How can a small helical protein grip a surface that mixes flat, greasy ground with charge? This site on an Hpt domain-containing protein from Spirochaetia presented glycine-rich helices, leucines and tyrosines, acidic and basic side chains, and a tail ending in tryptophan. All structures and binding changes here were predicted by computation, not observed in experiments.

Target: MVPRALPSSSSMKVEISKDLEDLIPGYLDGIRKTVNDYKDFLSRDDWENLRVHGHRMKGSGGGYGFHFLTEKGKQIEDAAKEKDGDSIKAAITELDEYLGTLEIEFVDSEDW

Starting minibinder, 87 residues: MSPEKREESKKVGKKVLRTLIEIQISVEKGNSKKARELLKEAKRLYEEHVGFGKETPRAKQLVKMGKGDIEFSEWSIKKLEEAQRAQ

Co-folded model of the target and the binder:
């Protein structure tokens, strides 16, 4: 069995500006809802909503430090265009794991 | 740029980022009216930030990235509004 503590280290740790700390819980709640919505959309072959919500996730996460969300949003958007349900299911599984193991370090302001 | 102007540019830039997150939250909650109000505020704050100039890598990055984020936010709100009209 491979310990999971180190896989949650640099690749699962996210540094976020302290100035955003109060907004992060609400943002993540919205992301969790979106991931659950992906499951529903996929079960109904709703490729258009998968594309739309994938595009939205792709555009939302990177600027705040959640680069994994950007990557998975792109994967879901591209897979929805190709009706590739297996790729979307894989992305959903990875998103669930990421959100369940996510560790956030709130850091001081960036050099401006 | 003076230290005082750099600090003010940083404060305004952080407000841009906060407002963009609030748009995302409002869209996820289905509140298109609030999302539109926030988008208007984000555009105003973004223009204020641009006014401080692009003298540092971080300021330049926010100017480039923030324009795209505002465009995505507007697109996202339009999609929410379209979905709400179809219901």

The binder faced the site mainly with helices 1 and 3. Each trial changed binder residues in the baseline, the best design up to that point, and was compared with it.

For this binder, Glu22Lys + Gln24Phe in trial 1 was predicted to help binding. On helix 1, residue 22 touched target Leu23 either way. Glutamine 24 had met only target Ser60, whereas phenylalanine also reached Tyr27, Gly30, Ile31 and Arg56. Burying the ring plausibly helped, although neither change was tested alone. Both entered the baseline.

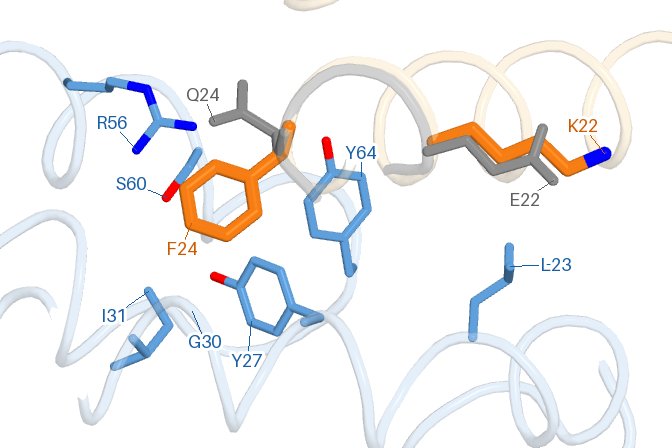
Gln24Phe and Glu22Lys, with old side chains gray, new ones orange, and target residues including Leu23, Tyr27 and Ile31 blue. Throughout, dashed lines are the polar contacts of just the one model drawn; the text goes by what most predictions agree on, which may be fewer bonds.

Note on trial 2, Lys14Ile + Glu28Asn: predicted binding went up. Isoleucine stayed against target Asp19 without lysine's salt bridge. Further along helix 1, asparagine lost the hydrogen bond to target Thr34 and traded a salt bridge with target Arg56 for a hydrogen bond. These contacts did not explain the gain. Both changes were carried forward.

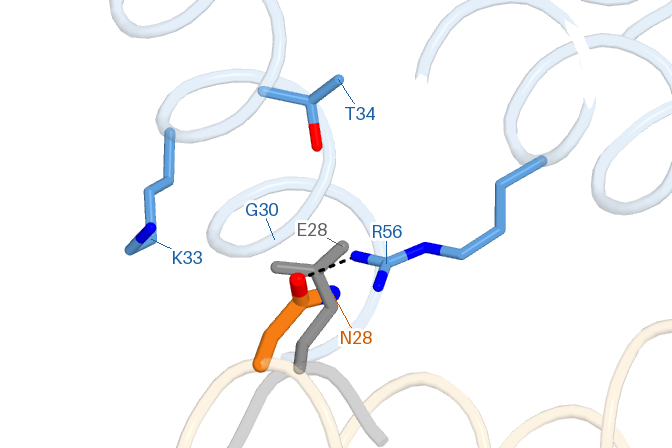
Glu28Asn with target Gly30, Lys33, Thr34 and Arg56.

Trial 3, Phe24Tyr, was worth a look because it hardly moved modelled binding. Tyrosine kept the ring's contacts and added target Arg56, suggesting that the hydroxyl was tolerated but unneeded. Phenylalanine stayed.

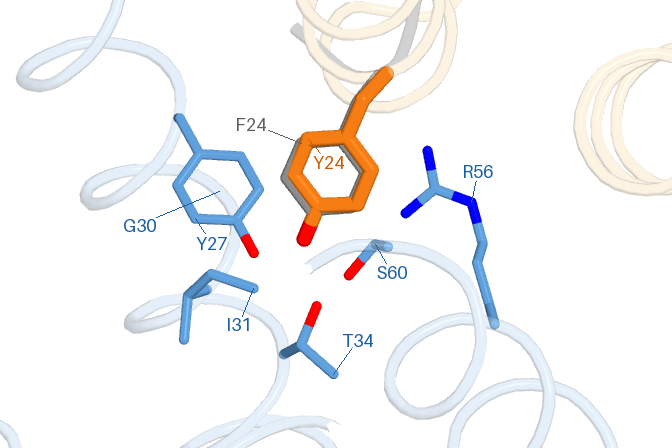
Phe24Tyr with target Tyr27, Gly30, Ile31 and Arg56.

In trial 4, Asp69Glu greatly helped this binder's predicted affinity. From helix 3, aspartate had only grazed target Gly59. Glutamate formed a salt bridge with target Arg56, lay against Ser60 and hydrogen-bonded to Tyr64. One extra methylene apparently brought the same charge within reach of its partners. The change joined the baseline.

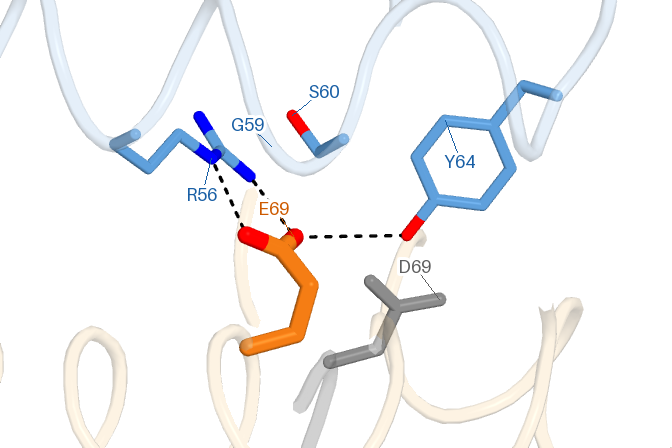
Asp69Glu with target Arg56, Gly59, Ser60 and Tyr64.

Note on trial 5, Leu17Ala + Gln61Phe: computed binding fell sharply. On helix 1, alanine lost leucine's contact with target Tyr64 and met Trp112 instead. On helix 3, glutamine had brushed target Gly62 and Gly63, while phenylalanine found no lasting partner. Lost packing or an unburied ring could have been responsible, and neither change was kept.

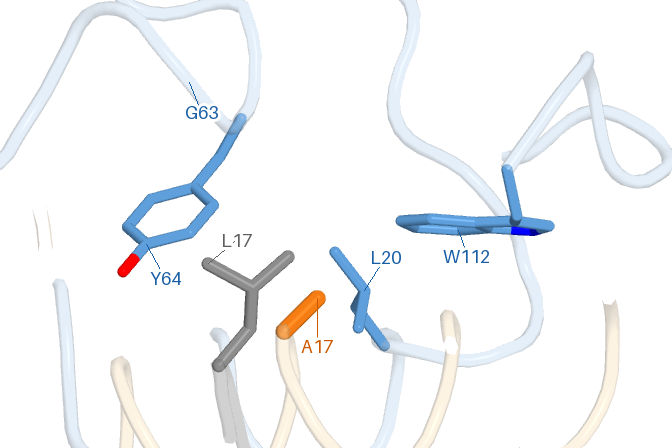
Leu17Ala with target Leu20, Tyr64 and Trp112.

Trial 6, Ser9Ala + Leu20Phe, was instructive because it left predicted binding about level. Alanine gave up a hydrogen bond to target Trp112, and binder residue 20 merely skimmed target Tyr64 in either form. The baseline stood.

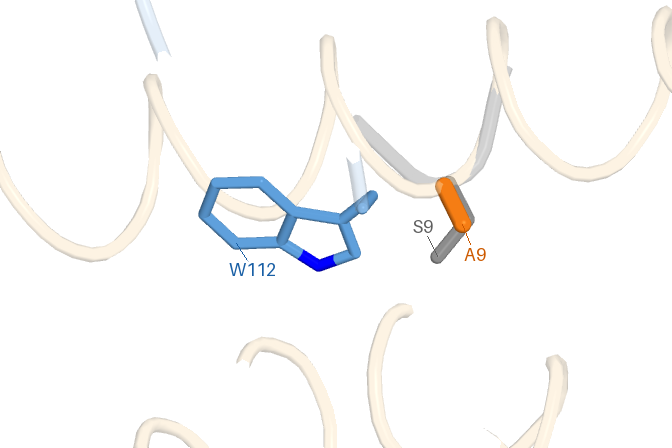
Ser9Ala beside target Trp112.

For this binder, Ile25His in trial 7 hindered modelled binding and was dropped. Isoleucine on helix 1 had rested against target Gly26, which histidine scarcely reached. Glycine leaves a helix backbone exposed, and an aliphatic side chain probably covered it better than a polar ring.

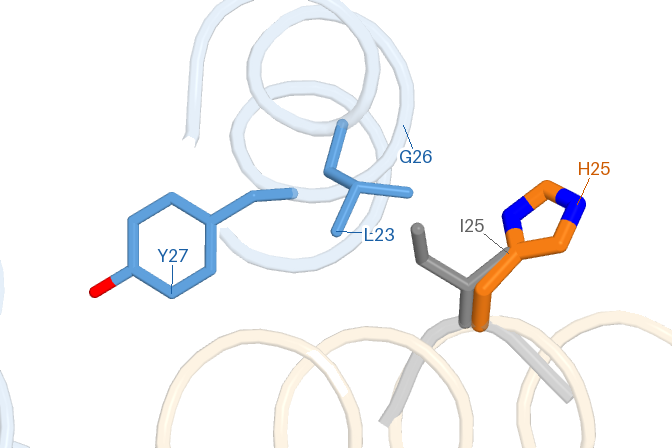
Ile25His with target Leu23, Gly26 and Tyr27.

Note on trial 8, Leu17Met: predicted binding stayed put. Methionine, similarly sized and also nonpolar, preserved the contact with target Tyr64 that alanine had lost. Leucine remained.

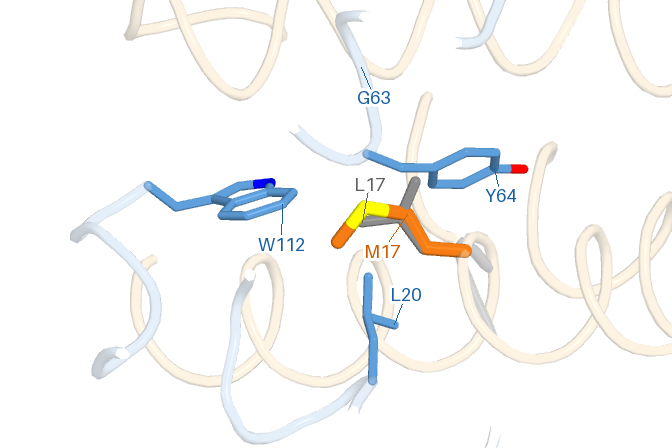
Leu17Met with target Leu20, Gly63 and Tyr64.

Trial 9, Lys5Glu + His49Phe, merited a look because it scarcely shifted computed binding. Binder residue 5 had no stable target partner with either charge. On helix 2, phenylalanine kept histidine's packing against target Trp112 without its hydrogen bond, while binder Lys54 gained contact there. Neither change was adopted.

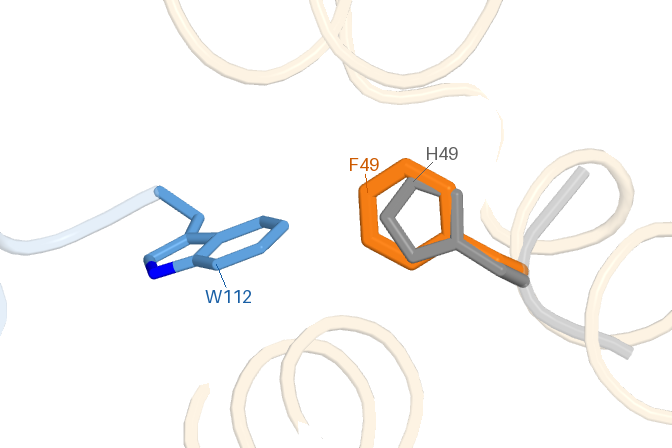
His49Phe beside target Trp112.

In trial 10, Ile14Val + Leu62Phe was predicted to hinder binding severely. Valine still met target Asp19 and added Trp112, and residue 62 on helix 3 still touched that tryptophan. Binder Arg6 and Thr56 lost their packing against it, so the larger ring may have disturbed its surroundings, but the cause was not isolated. The pair was discarded.

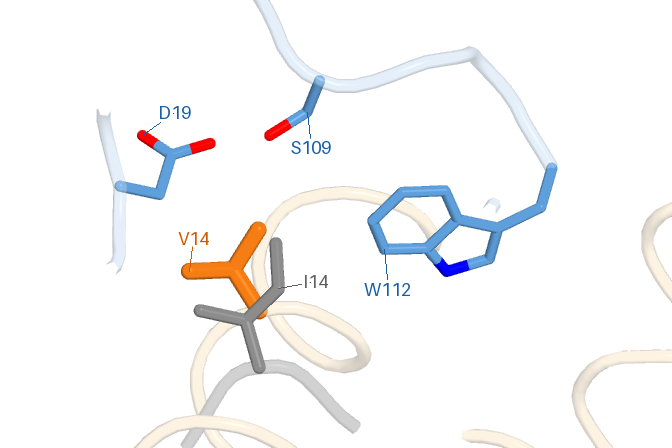
Ile14Val with target Asp19, Ser109 and Trp112.

Note on trial 11, His49Met: modelled binding held about steady. Methionine lost both the hydrogen bond and the packing with target Trp112, implying that this position contributed little. Histidine stayed.

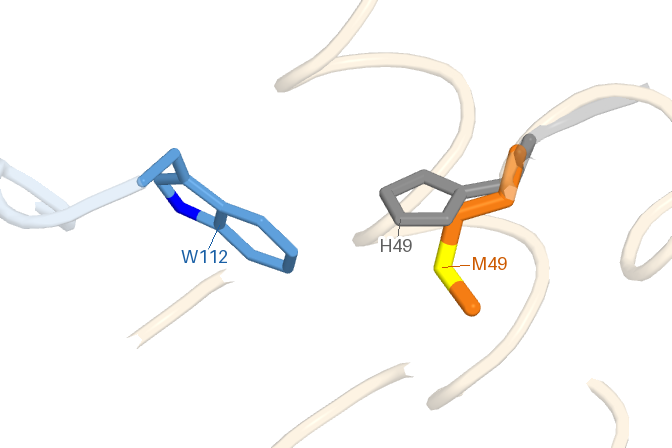
His49Met beside target Trp112.

Trial 12, His49Phe alone, deserved attention because it made little difference to predicted binding. The ring again lay against target Trp112 with no hydrogen bond, further evidence that this bond was dispensable. The baseline was unchanged.

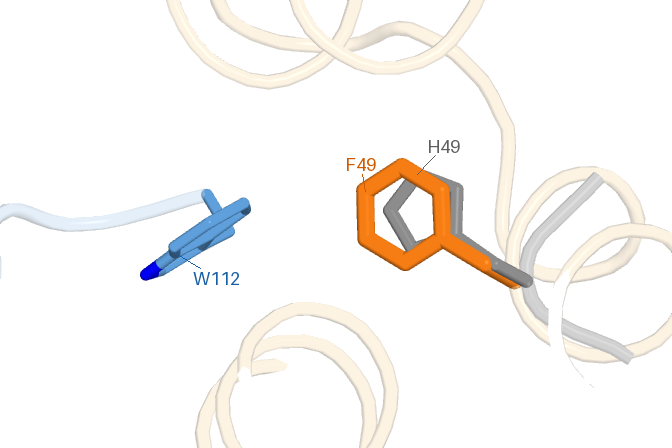
His49Phe with target Trp112.

For this binder, Arg18Met + Ile25Leu in trial 13 greatly hindered computed binding. On helix 1, methionine retained contact with target Leu23 but lost arginine's salt bridge to Asp22 and hydrogen bond to the Asp19 backbone. Leucine still covered target Gly26. The polar losses seemed the likelier cause, though the pairing left this unproven. Neither change was retained.

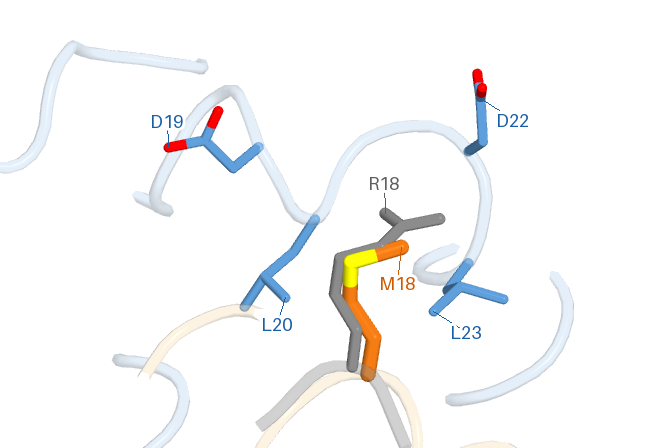
Arg18Met with target Asp19, Asp22 and Leu23.

Note on trial 14, Ile21Tyr + Asn28His: predicted binding dropped steeply. Isoleucine on helix 1 had nestled among target Leu20, Leu23, Tyr27 and Tyr64. Tyrosine met only target Gly26, and the binder shifted position, with its residue 28 still against target Lys33. Tyrosine was probably too bulky for that hollow, although histidine could have contributed. The baseline held.

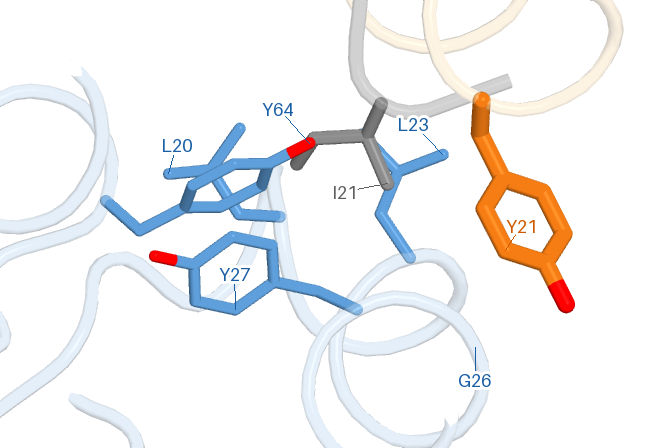
Ile21Tyr with target Leu20, Leu23, Gly26, Tyr27 and Tyr64.

Trial 15, Arg6Phe + Arg58Phe, was worth examining because it impaired modelled binding. Residue 6 on helix 1 lost contact with target Trp112. Residue 58 on helix 3 kept that contact but lost its hydrogen bond to the target's Gly63 backbone, which a phenyl ring cannot donate. Binder Lys10 and His49 also lost hold of the tryptophan. Either change might have been responsible, and both arginines stayed.

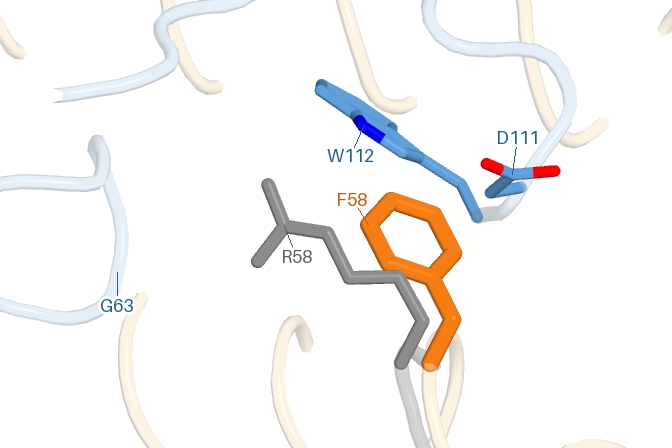
Arg58Phe with target Gly63, Asp111 and Trp112.

In trial 16, Ser9Ala alone was predicted to be binding-neutral. The hydrogen bond from helix 1 to target Trp112 vanished, while binder Arg58 gained a salt bridge with target Glu110, so the loss was presumably minor or offset. Serine remained.

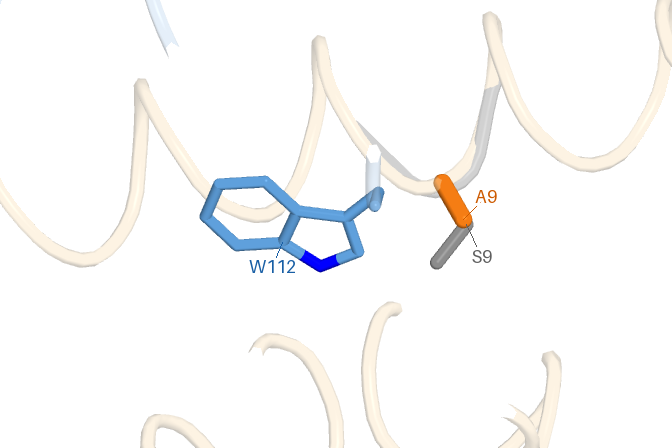
Ser9Ala with target Trp112.

Note on trial 17, Thr56Ser: computed binding stayed about where it was. This binder loop residue still touched target Trp112 and hydrogen-bonded to its backbone, so threonine's methyl group seemed unnecessary. The change was not carried forward.

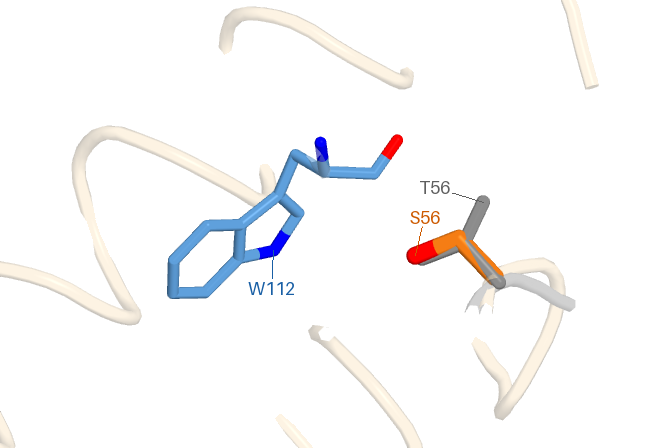
Thr56Ser beside target Trp112.

Trial 18, Lys22Gln + Thr56Ser, was informative because it barely moved predicted binding. Serine behaved as before, and glutamine lay against target Leu23 as lysine had, suggesting that binder position 22 needed no positive charge. The baseline stood.

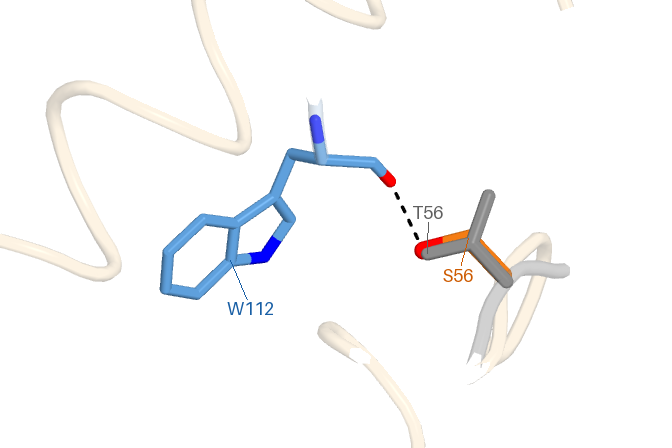
Thr56Ser with target Trp112.

For this binder, Ile21Leu + Phe24Met in trial 19 hindered predicted binding. Leucine kept isoleucine's partners, but methionine lost target Arg56, and binder Phe72 and Trp75 lost target Val52. Shape therefore seemed to matter beyond hydrophobicity, although the two effects could not be separated. Both changes were set aside.

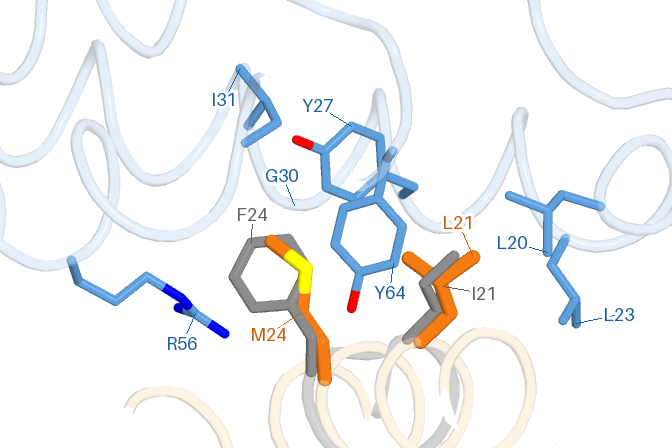
Ile21Leu and Phe24Met with target Leu20, Leu23, Tyr27, Ile31 and Arg56.

The best design overall came from trial 4 and carried Lys14Ile + Glu22Lys + Gln24Phe + Glu28Asn + Asp69Glu. It was predicted to bind far better than the start, and its interface was modelled with confidence.

Final sequence: MSPEKREESKKVGIKVLRTLIKIFISVNKGNSKKARELLKEAKRLYEEHVGFGKETPRAKQLVKMGKGEIEFSEWSIKKLEEAQRAQ

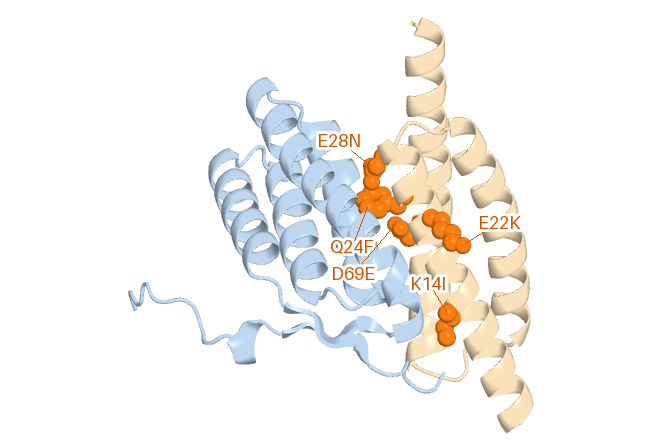
The final complex, with the target pale blue, the binder pale orange and side chains differing from the start as orange spheres.

The predictions favored a nonpolar center on binder helix 1: isoleucine at 21 among the target's leucines and tyrosines, phenylalanine or tyrosine at 24 over target Gly30, isoleucine at 25 against target Gly26, and leucine or methionine at 17 beside target Tyr64. Around it they favored charges able to reach their partners, most clearly glutamate at 69 for target Arg56 and Tyr64, and probably arginine at 18 for target Asp22. Binder Ile14 and Asn28 were favored as a pair, while binder Met65, Phe72 and Trp75 made contacts but were never varied.

Binder positions 5, 9, 20, 22, 49 and 56 tolerated the alternatives tried. The predictions argued against histidine at 25 and, less certainly because these changes came in pairs, against tyrosine at 21, alanine at 17, methionine at 18 or 24, and phenylalanine at 6, 58, 61 or 62.